Student: The target is a response regulator transcription factor from Zoogloea sp.: MPGSLASPRPRGGIVSISIALVEDDEDLRDEMCFQLDRAGFAVFGCEDGVSLDRHLREQGCALVVLDLGLCGEDGLSIASRLRAARPELGIVMLTARGRLQDRLSGLECGADAYMVKPVDIRELIAVIQTVARRLVTPAPLPGRQEWLLRARSMEIVSPDGKVVSISGMEATLLREMATQGTDVVPRRQLIEALGHDYLLFDQRRLDTAVSRLRHKLDEACPEKSPIRAVRGVGYVFAMPLREDQVAG
The starting binder is: MSFDDEDLTEEEREERRRIRRRLRRLRRELRRLYRESKRSGDPEERRRYKRRMKRILRRFARLVKSVGNPRFRLFLINFYNYEKRLVADA

Modelled complex:
Amino acid sequence: MPGSLASPRPRGGIVSISIALVEDDEDLRDEMCFQLDRAGFAVFGCEDGVSLDRHLREQGCALVVLDLGLCGEDGLSIASRLRAARPELGIVMLTARGRLQDRLSGLECGADAYMVKPVDIRELIAVIQTVARRLVTPAPLPGRQEWLLRARSMEIVSPDGKVVSISGMEATLLREMATQGTDVVPRRQLIEALGHDYLLFDQRRLDTAVSRLRHKLDEACPEKSPIRAVRGVGYVFAMPLREDQVAG
Amino acid sequence: MSFDDEDLTEEEREERRRIRRRLRRLRRELRRLYRESKRSGDPEERRRYKRRMKRILRRFARLVKSVGNPRFRLFLINFYNYEKRLVADA
Repeated sequence: MPGSLASPRPRGGIVSISIALVEDDEDLRDEMCFQLDRAGFAVFGCEDGVSLDRHLREQGCALVVLDLGLCGEDGLSIASRLRAARPELGIVMLTARGRLQDRLSGLECGADAYMVKPVDIRELIAVIQTVARRLVTPAPLPGRQEWLLRARSMEIVSPDGKVVSISGMEATLLREMATQGTDVVPRRQLIEALGHDYLLFDQRRLDTAVSRLRHKLDEACPEKSPIRAVRGVGYVFAMPLREDQVAG
Repeated sequence: MSFDDEDLTEEEREERRRIRRRLRRLRRELRRLYRESKRSGDPEERRRYKRRMKRILRRFARLVKSVGNPRFRLFLINFYNYEKRLVADA
């Protein structure tokens, strides 16, 4: 189950930073979770990499705090794996003072920050906030009139910076429209992009899917309704649409 | 690295489990009093909760001081520092 980075707890439109804390000592884990929760974070405690992986699959989070020296899979192995699989995830590593080589190795693994134990909770809070700020994806520039398709994260971003979640089918339709620029995409082309035979496919299913997608985009950007039907032909994305490709 | 990773006799492991259980009880009581203090709108009531928390923090400190093993005592001082901050924030 691919999840978002965050399981936010909204309060008046404000979202707390969601954190997974990985620490094998039950008492220290409980204490650190309590302190972070008291500070306003949405925190989940994990005893090891296995429970962390389950949490990330089921709920996700914006940032992980890792204790180097965990039993089983070590913290450096976890950090390296997380960076490779989830480049958007914040990673804060906690290390023992006598573990200088762990700090150097952590730089090589790409962690966003390091702290030496014993940890002052005020300092940890500040580090978490700093790392979280660096992870914010910039909104598209105002007035650009361009939509941005982020197919890997199943999102499309309006010219005003509003993020809209989309399905895999919707991403396929949008990608096909992005390829055509502002030219009309024939219904056959859309149906075949979805992996269906044009002659056998119920075209009303396409029309329903596009209608739902259009409504989602209209809610995000009411004055810039970009999807138009061209009667008897197909659909067009009548504003600039670019796909944010990730190399590799 | 946990202090439970040391080569300990069974007697030593049981003693550490006893100390951890006692500290957990003290931590739970401190958290309860902290939450009650924060719910109270009455400054006199908050002061009474804070005084009770300070008494528990002193019991916490005495328990940590009673630990003979210096490495384990240093580990427990981390918890004392967290609880001290909690009491200060009440």

Tutor: Every structure and outcome here is a computed prediction, not a laboratory measurement.

Student: What do M1S and R31H do?

Tutor: The modelled interaction gets stronger. Residue 1, in a loop, only grazed the target's Lys117; as serine, its backbone hydrogen-bonds to the target's Asp24 and Gly69. On helix 1, His31 trades arginine's salt bridges with the target's Asp30 and Glu31 for a hydrogen bond to Glu31, still resting against the target's Phe34. Either substitution could be responsible, and both carry forward in the new incumbent.

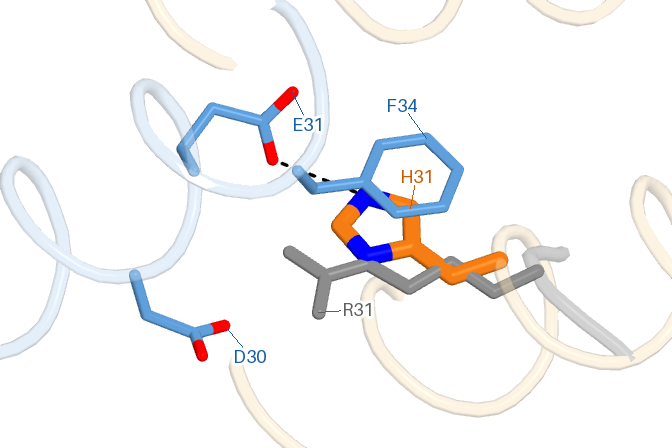
R31H beside the target's Asp30, Glu31 and Phe34, with the old side chain gray, the new orange and target residues blue. These views use one predicted model apiece and draw its polar contacts as dashes; only those that persist from model to model count as bonds in the text.

Student: And F79Y with L86F?

Tutor: Predicted affinity decreases sharply, and the binder cannot be placed reliably. On helix 3, Phe79 lay against the target's Asp27, Leu28 and Glu31, and Leu86 against its Phe34 and Arg38. Both replacements are larger, so crowding is plausible.

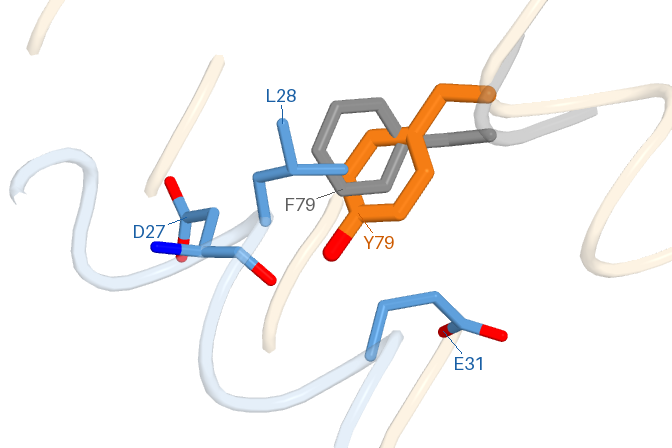
F79Y overlaid on the earlier pose, near the target's Asp27, Leu28 and Glu31.

Student: What about R24K, R27D, Y82L and R85E?

Tutor: That mutant comes out far behind in the prediction, with no dependable pose. The binder's Arg27 formed salt bridges with the target's Asp27, Asp30 and Glu31, which an aspartate would probably repel. The binder also gives up the Tyr82 ring, which nestled against the target's Glu31, Met32 and Ile121.

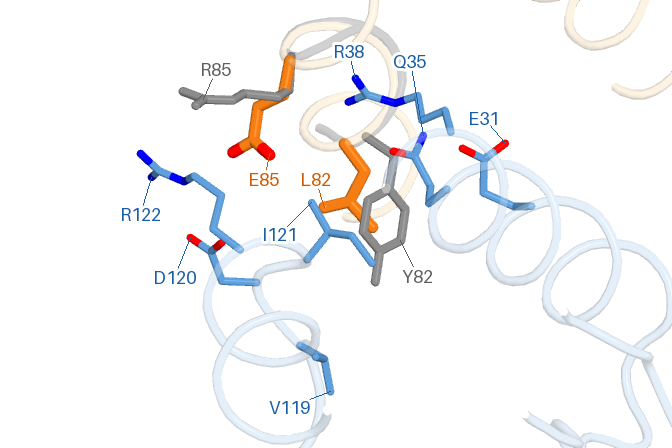
Y82L and R85E overlaid on the earlier pose, near the target's Glu31, Ile121 and Arg122.

Student: How do R24I, R28F, Y82K and E83P fare?

Tutor: The calculation strongly disfavors them and leaves the placement uncertain. Isoleucine cannot keep Arg24's salt bridge to the target's Asp27, lysine puts charge against the target's nonpolar Met32 and Ile121, and proline may distort helix 3. Any of these could matter.

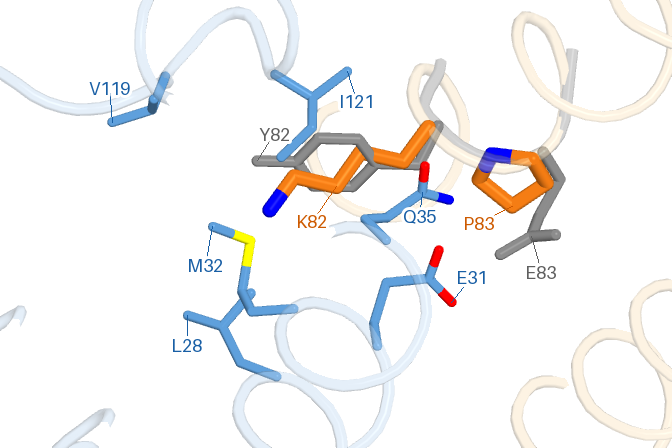
Y82K and E83P overlaid on the earlier pose, near the target's Glu31, Met32 and Ile121.

Student: What happens with E44G and F79L?

Tutor: The prediction is essentially unchanged, so the incumbent stays. Position 44, on helix 2, makes no lasting contact either way. Leu79 covers the target's Asp27, Leu28 and Glu31 as phenylalanine did, suggesting that the ring is dispensable.

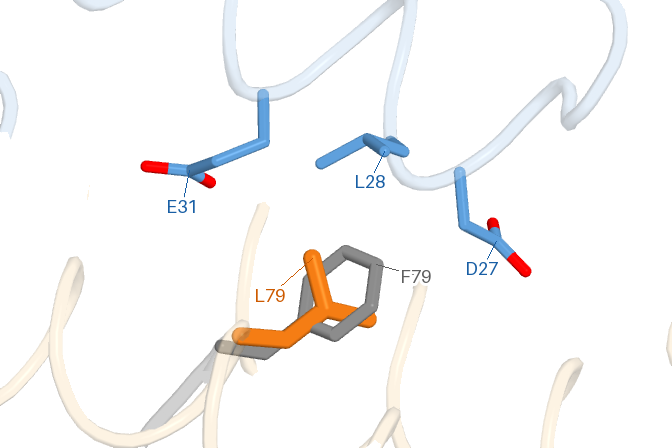
F79L beside the target's Asp27, Leu28 and Glu31.

Student: And Y34N, Y82V, E83R and L86N?

Tutor: The mutant is far inferior by the score, and no trustworthy arrangement emerges. The binder's Tyr34 hydrogen-bonded to the target's Arg38, which Leu86 also touched. Shrinking Tyr34 and Tyr82 while making position 86 polar probably removes too much packing surface.

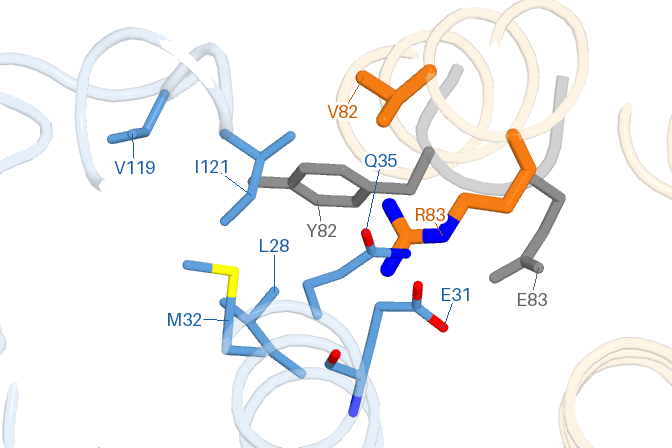
Y82V and E83R overlaid on the earlier pose, near the target's Glu31, Met32 and Ile121.

Student: What of A61L, F79L, E83V and R85Q?

Tutor: They come out about level with the incumbent, which is retained. Val83 touches the target's Glu31 without glutamate's like charge. Gln85 exchanges a like-charge pairing with the target's Arg122 for hydrogen bonds to the backbone of Val119 and Ile121. However, the binder's Tyr82 loses its own bond to Val119, perhaps offsetting those gains. Leu79 keeps its neighbors, and Leu61 stays off the interface.

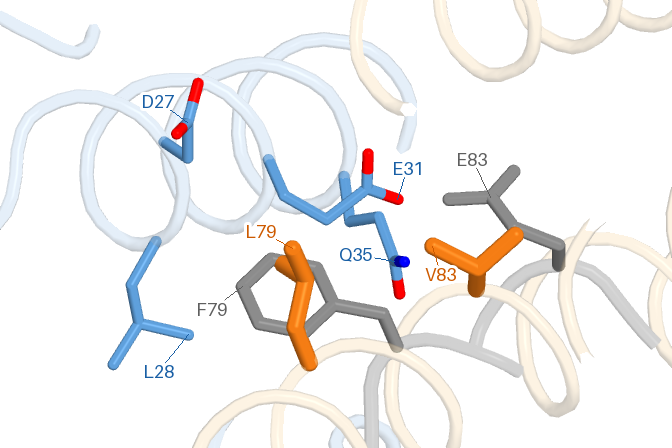
F79L and E83V beside the target's Asp27, Leu28, Glu31 and Gln35.

Student: How about R24E with R35F?

Tutor: The modelled interaction gets much weaker, with no credible pose. Glu24 would put negative charge where arginine paired with the target's Asp27, a likely liability. The binder's Arg35, which leaned on the target's Phe34, changes too, so the cause isn't isolated.

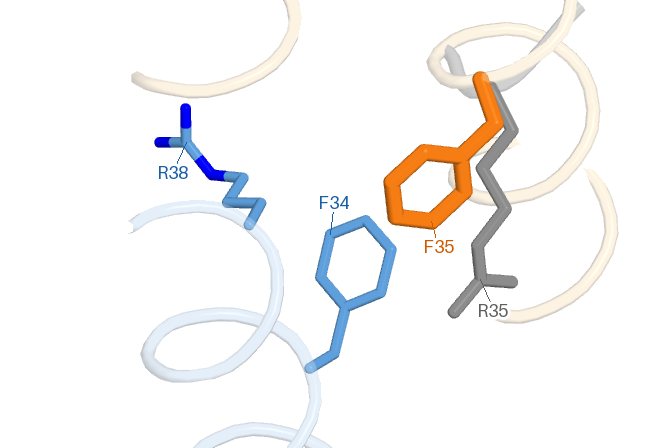
R35F overlaid on the earlier pose, near the target's Phe34 and Arg38.

Student: And R35A with R85Q?

Tutor: Predicted affinity decreases. Ala35 no longer reaches the target's Phe34, and the binder's Arg27 loses its salt bridge to Asp27. Gln85 touches the target's Arg122 without its earlier backbone bonds. Since R85Q also appears in a neutral mutant, I suspect the shortening at 35.

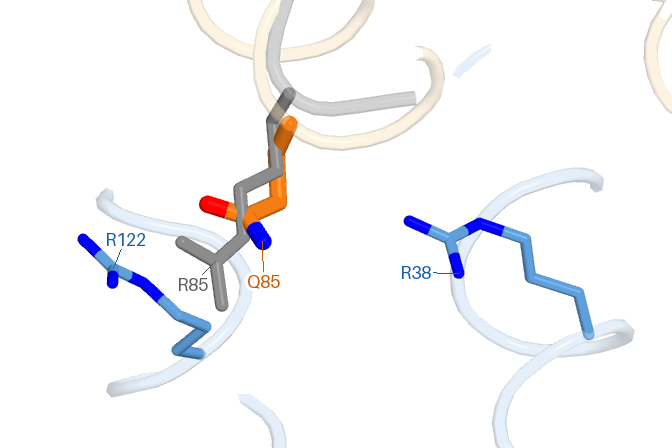
R85Q beside the target's Arg38 and Arg122.

Student: What do Y34D and F79L give?

Tutor: A near tie by the score, leaving the incumbent in place. The binder's Asp34 replaces tyrosine's hydrogen bond to the target's Arg38 with a salt bridge, and Leu79 again fills its spot. The binder's Arg35 slips off the target's Phe34 without a net penalty, so that contact alone seems inessential.

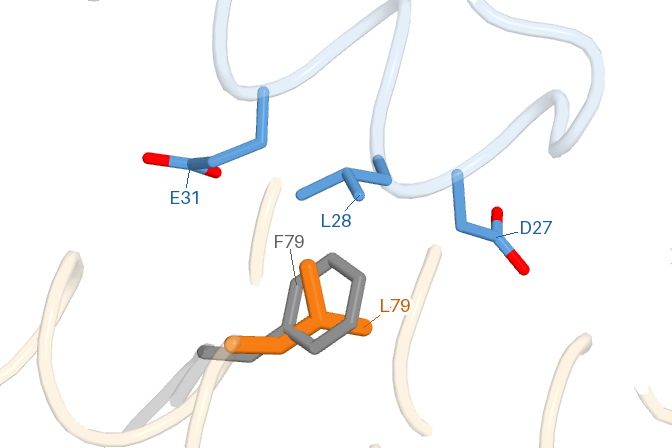
F79L against the target's Asp27, Leu28 and Glu31.

Student: And S2Q, H31R, Y34W and R35M?

Tutor: This mutant is disfavored by the calculation. Gln2 meets the target's Lys117, and Arg31 regains its salt bridges. Trp34 touches the target's Phe34 and Arg38 but lacks tyrosine's hydrogen bond, while Met35 makes no stable contact. Extra salt bridges evidently don't guarantee a better prediction.

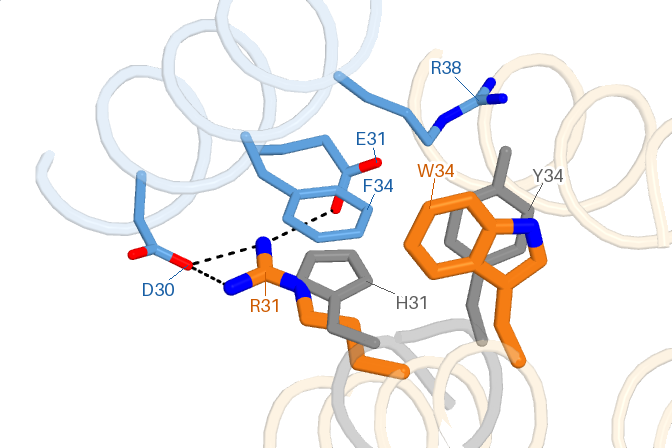
H31R and Y34W beside the target's Asp30, Glu31, Phe34 and Arg38.

Student: What about S2Y, H31F, Y34D and F79E?

Tutor: They fall far behind in the prediction, and the binding mode is unresolved. Y34D is tolerated in another mutant, which points toward the other substitutions. Glu79 would sit between the target's acidic Asp27 and Glu31, and the binder's Phe31 cannot keep histidine's hydrogen bond.

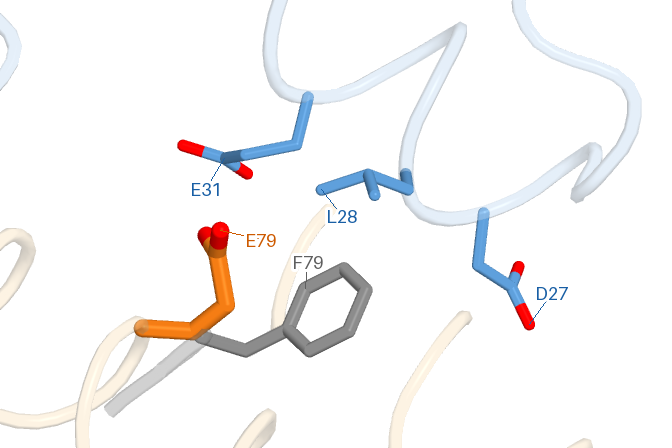
F79E overlaid on the earlier pose, near the target's Asp27, Leu28 and Glu31.

Student: How do S1T, R27M, R35L and Y82L do?

Tutor: The mutant is inferior by the score. The binder relocates: Thr1 meets the target's Glu108, Met27 its Arg103 and Leu104, and Leu82 its Arg103, Tyr114 and Val116. Losing Arg27's charge and Tyr82's ring may release it from the original site.

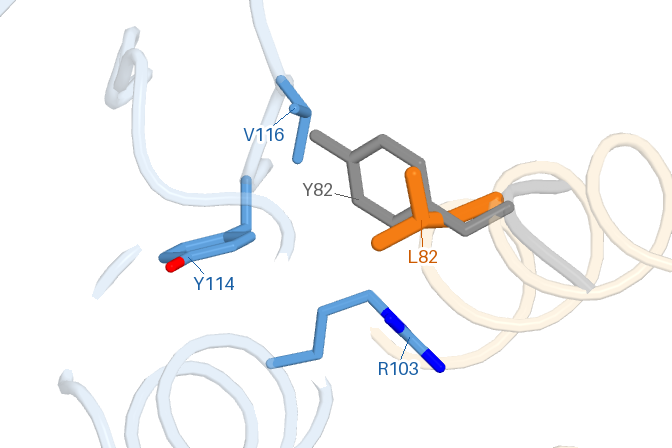
Y82L with the old binder overlaid on the new pose, near the target's Arg103, Tyr114 and Val116.

Student: And R28E, Y34W, F75I and E83M?

Tutor: The modelled interaction weakens. The pose shifts, breaking the bonds from the binder's Ser1 and Arg27 to the target's Asp24 and Asp27, respectively. Trp34 again lacks the hydrogen bond to the target's Arg38, and Glu28 has no lasting partner. Ile75 and Met83 touch the target's Asp25 and Glu31, apparently without compensating.

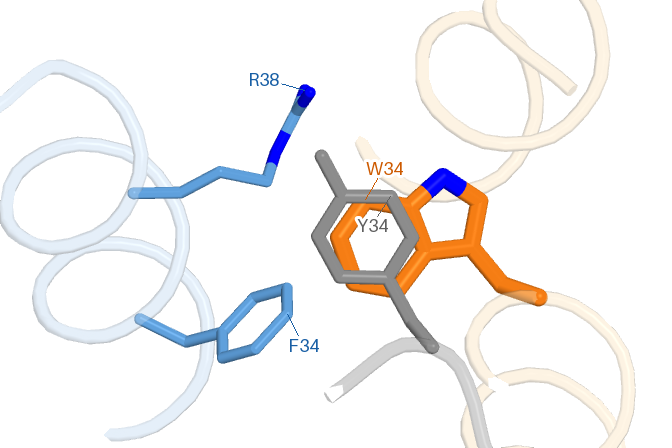
Y34W beside the target's Phe34 and Arg38.

Student: What happens with R20K and R27H?

Tutor: Predicted affinity drops steeply. On helix 1, Arg20 paired with the target's Asp25 and Asp27. Now the binder sits elsewhere, with Lys20 at the target's Glu108 and His27 at its Leu100. Arginine's reach and ability to bridge several carboxylates may matter, and histidine is also mostly uncharged.

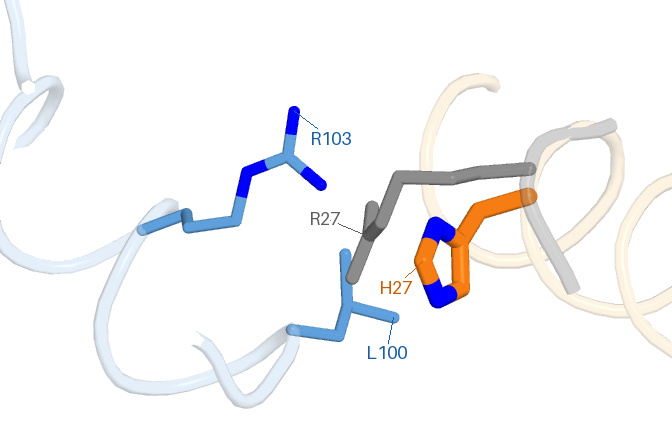
R27H with the old binder overlaid on the new pose, near the target's Leu100 and Arg103.

Student: And R20E with Y34E?

Tutor: These are heavily disfavored by the calculation, which settles on no reliable pose. Position 34 has tolerated an acid, so the likelier cause is the binder's Glu20 facing the target's Asp25 and Asp27.

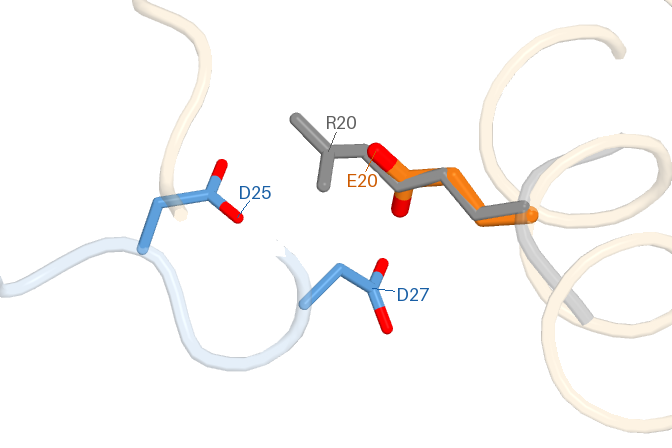
R20E overlaid on the earlier pose, near the target's Asp25 and Asp27.

Student: What about N78M, F79L, Y82F and E83Q?

Tutor: The mutant comes out ahead in the prediction and becomes the incumbent. Asn78 merely brushed the target's Pro118; methionine lies against Leu28, Lys117 and Pro118. Phe82 loses the hydrogen bond to the target's Val119 but keeps the ring against Glu31, Met32 and Ile121, adding Gln35. Gln83 turns a like-charge pairing with the target's Glu31 into a hydrogen bond, and Leu79 holds its contacts. Fuller packing and less repulsion probably help, though no substitution is isolated.

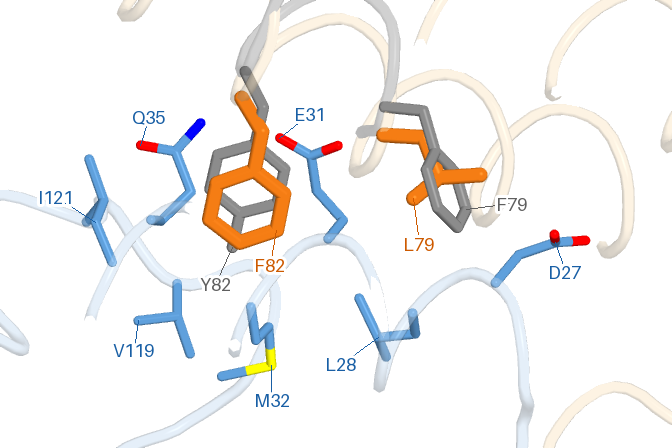
Y82F and F79L beside the target's Asp27, Leu28, Glu31, Met32, Gln35 and Ile121.

Student: Which design is best overall?

Tutor: That one, with M1S, R31H, N78M, F79L, Y82F and E83Q. It is far superior to the start by the score, and its predicted interface is confident: SSFDDEDLTEEEREERRRIRRRLRRLRRELHRLYRESKRSGDPEERRRYKRRMKRILRRFARLVKSVGNPRFRLFLIMLYNFQKRLVADA

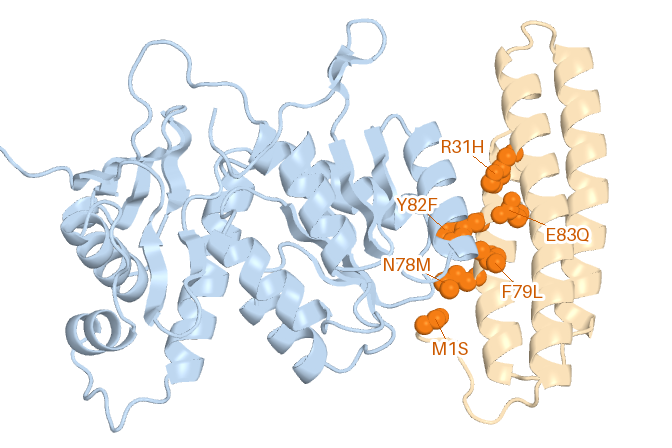
The final complex, with the target pale blue, the binder pale orange and side chains differing from the start as orange spheres.

Student: So what does this target want from a binder?

Tutor: On helix 1, the predictions favor arginines at 20, 24 and 27, facing the target's acidic Asp25, Asp27, Asp30 and Glu31. The best design adds histidine at 31 and arginine at 35 beside the target's Phe34. Position 34 suits a partner for the target's Arg38, tyrosine or aspartate.

On helix 3, they favor nonpolar side chains against the target's Leu28, Met32, Pro118 and Ile121: methionine at 78, leucine or phenylalanine at 79, and an aromatic ring at 82. Neutral glutamine at 83 and leucine at 86 complete that face.

They argue against acids at binder positions 20, 24, 27 and 79, removing the ring at 82, and enlarging 79 and 86 together. Because the substitutions all come in groups, these position-by-position preferences remain inferences.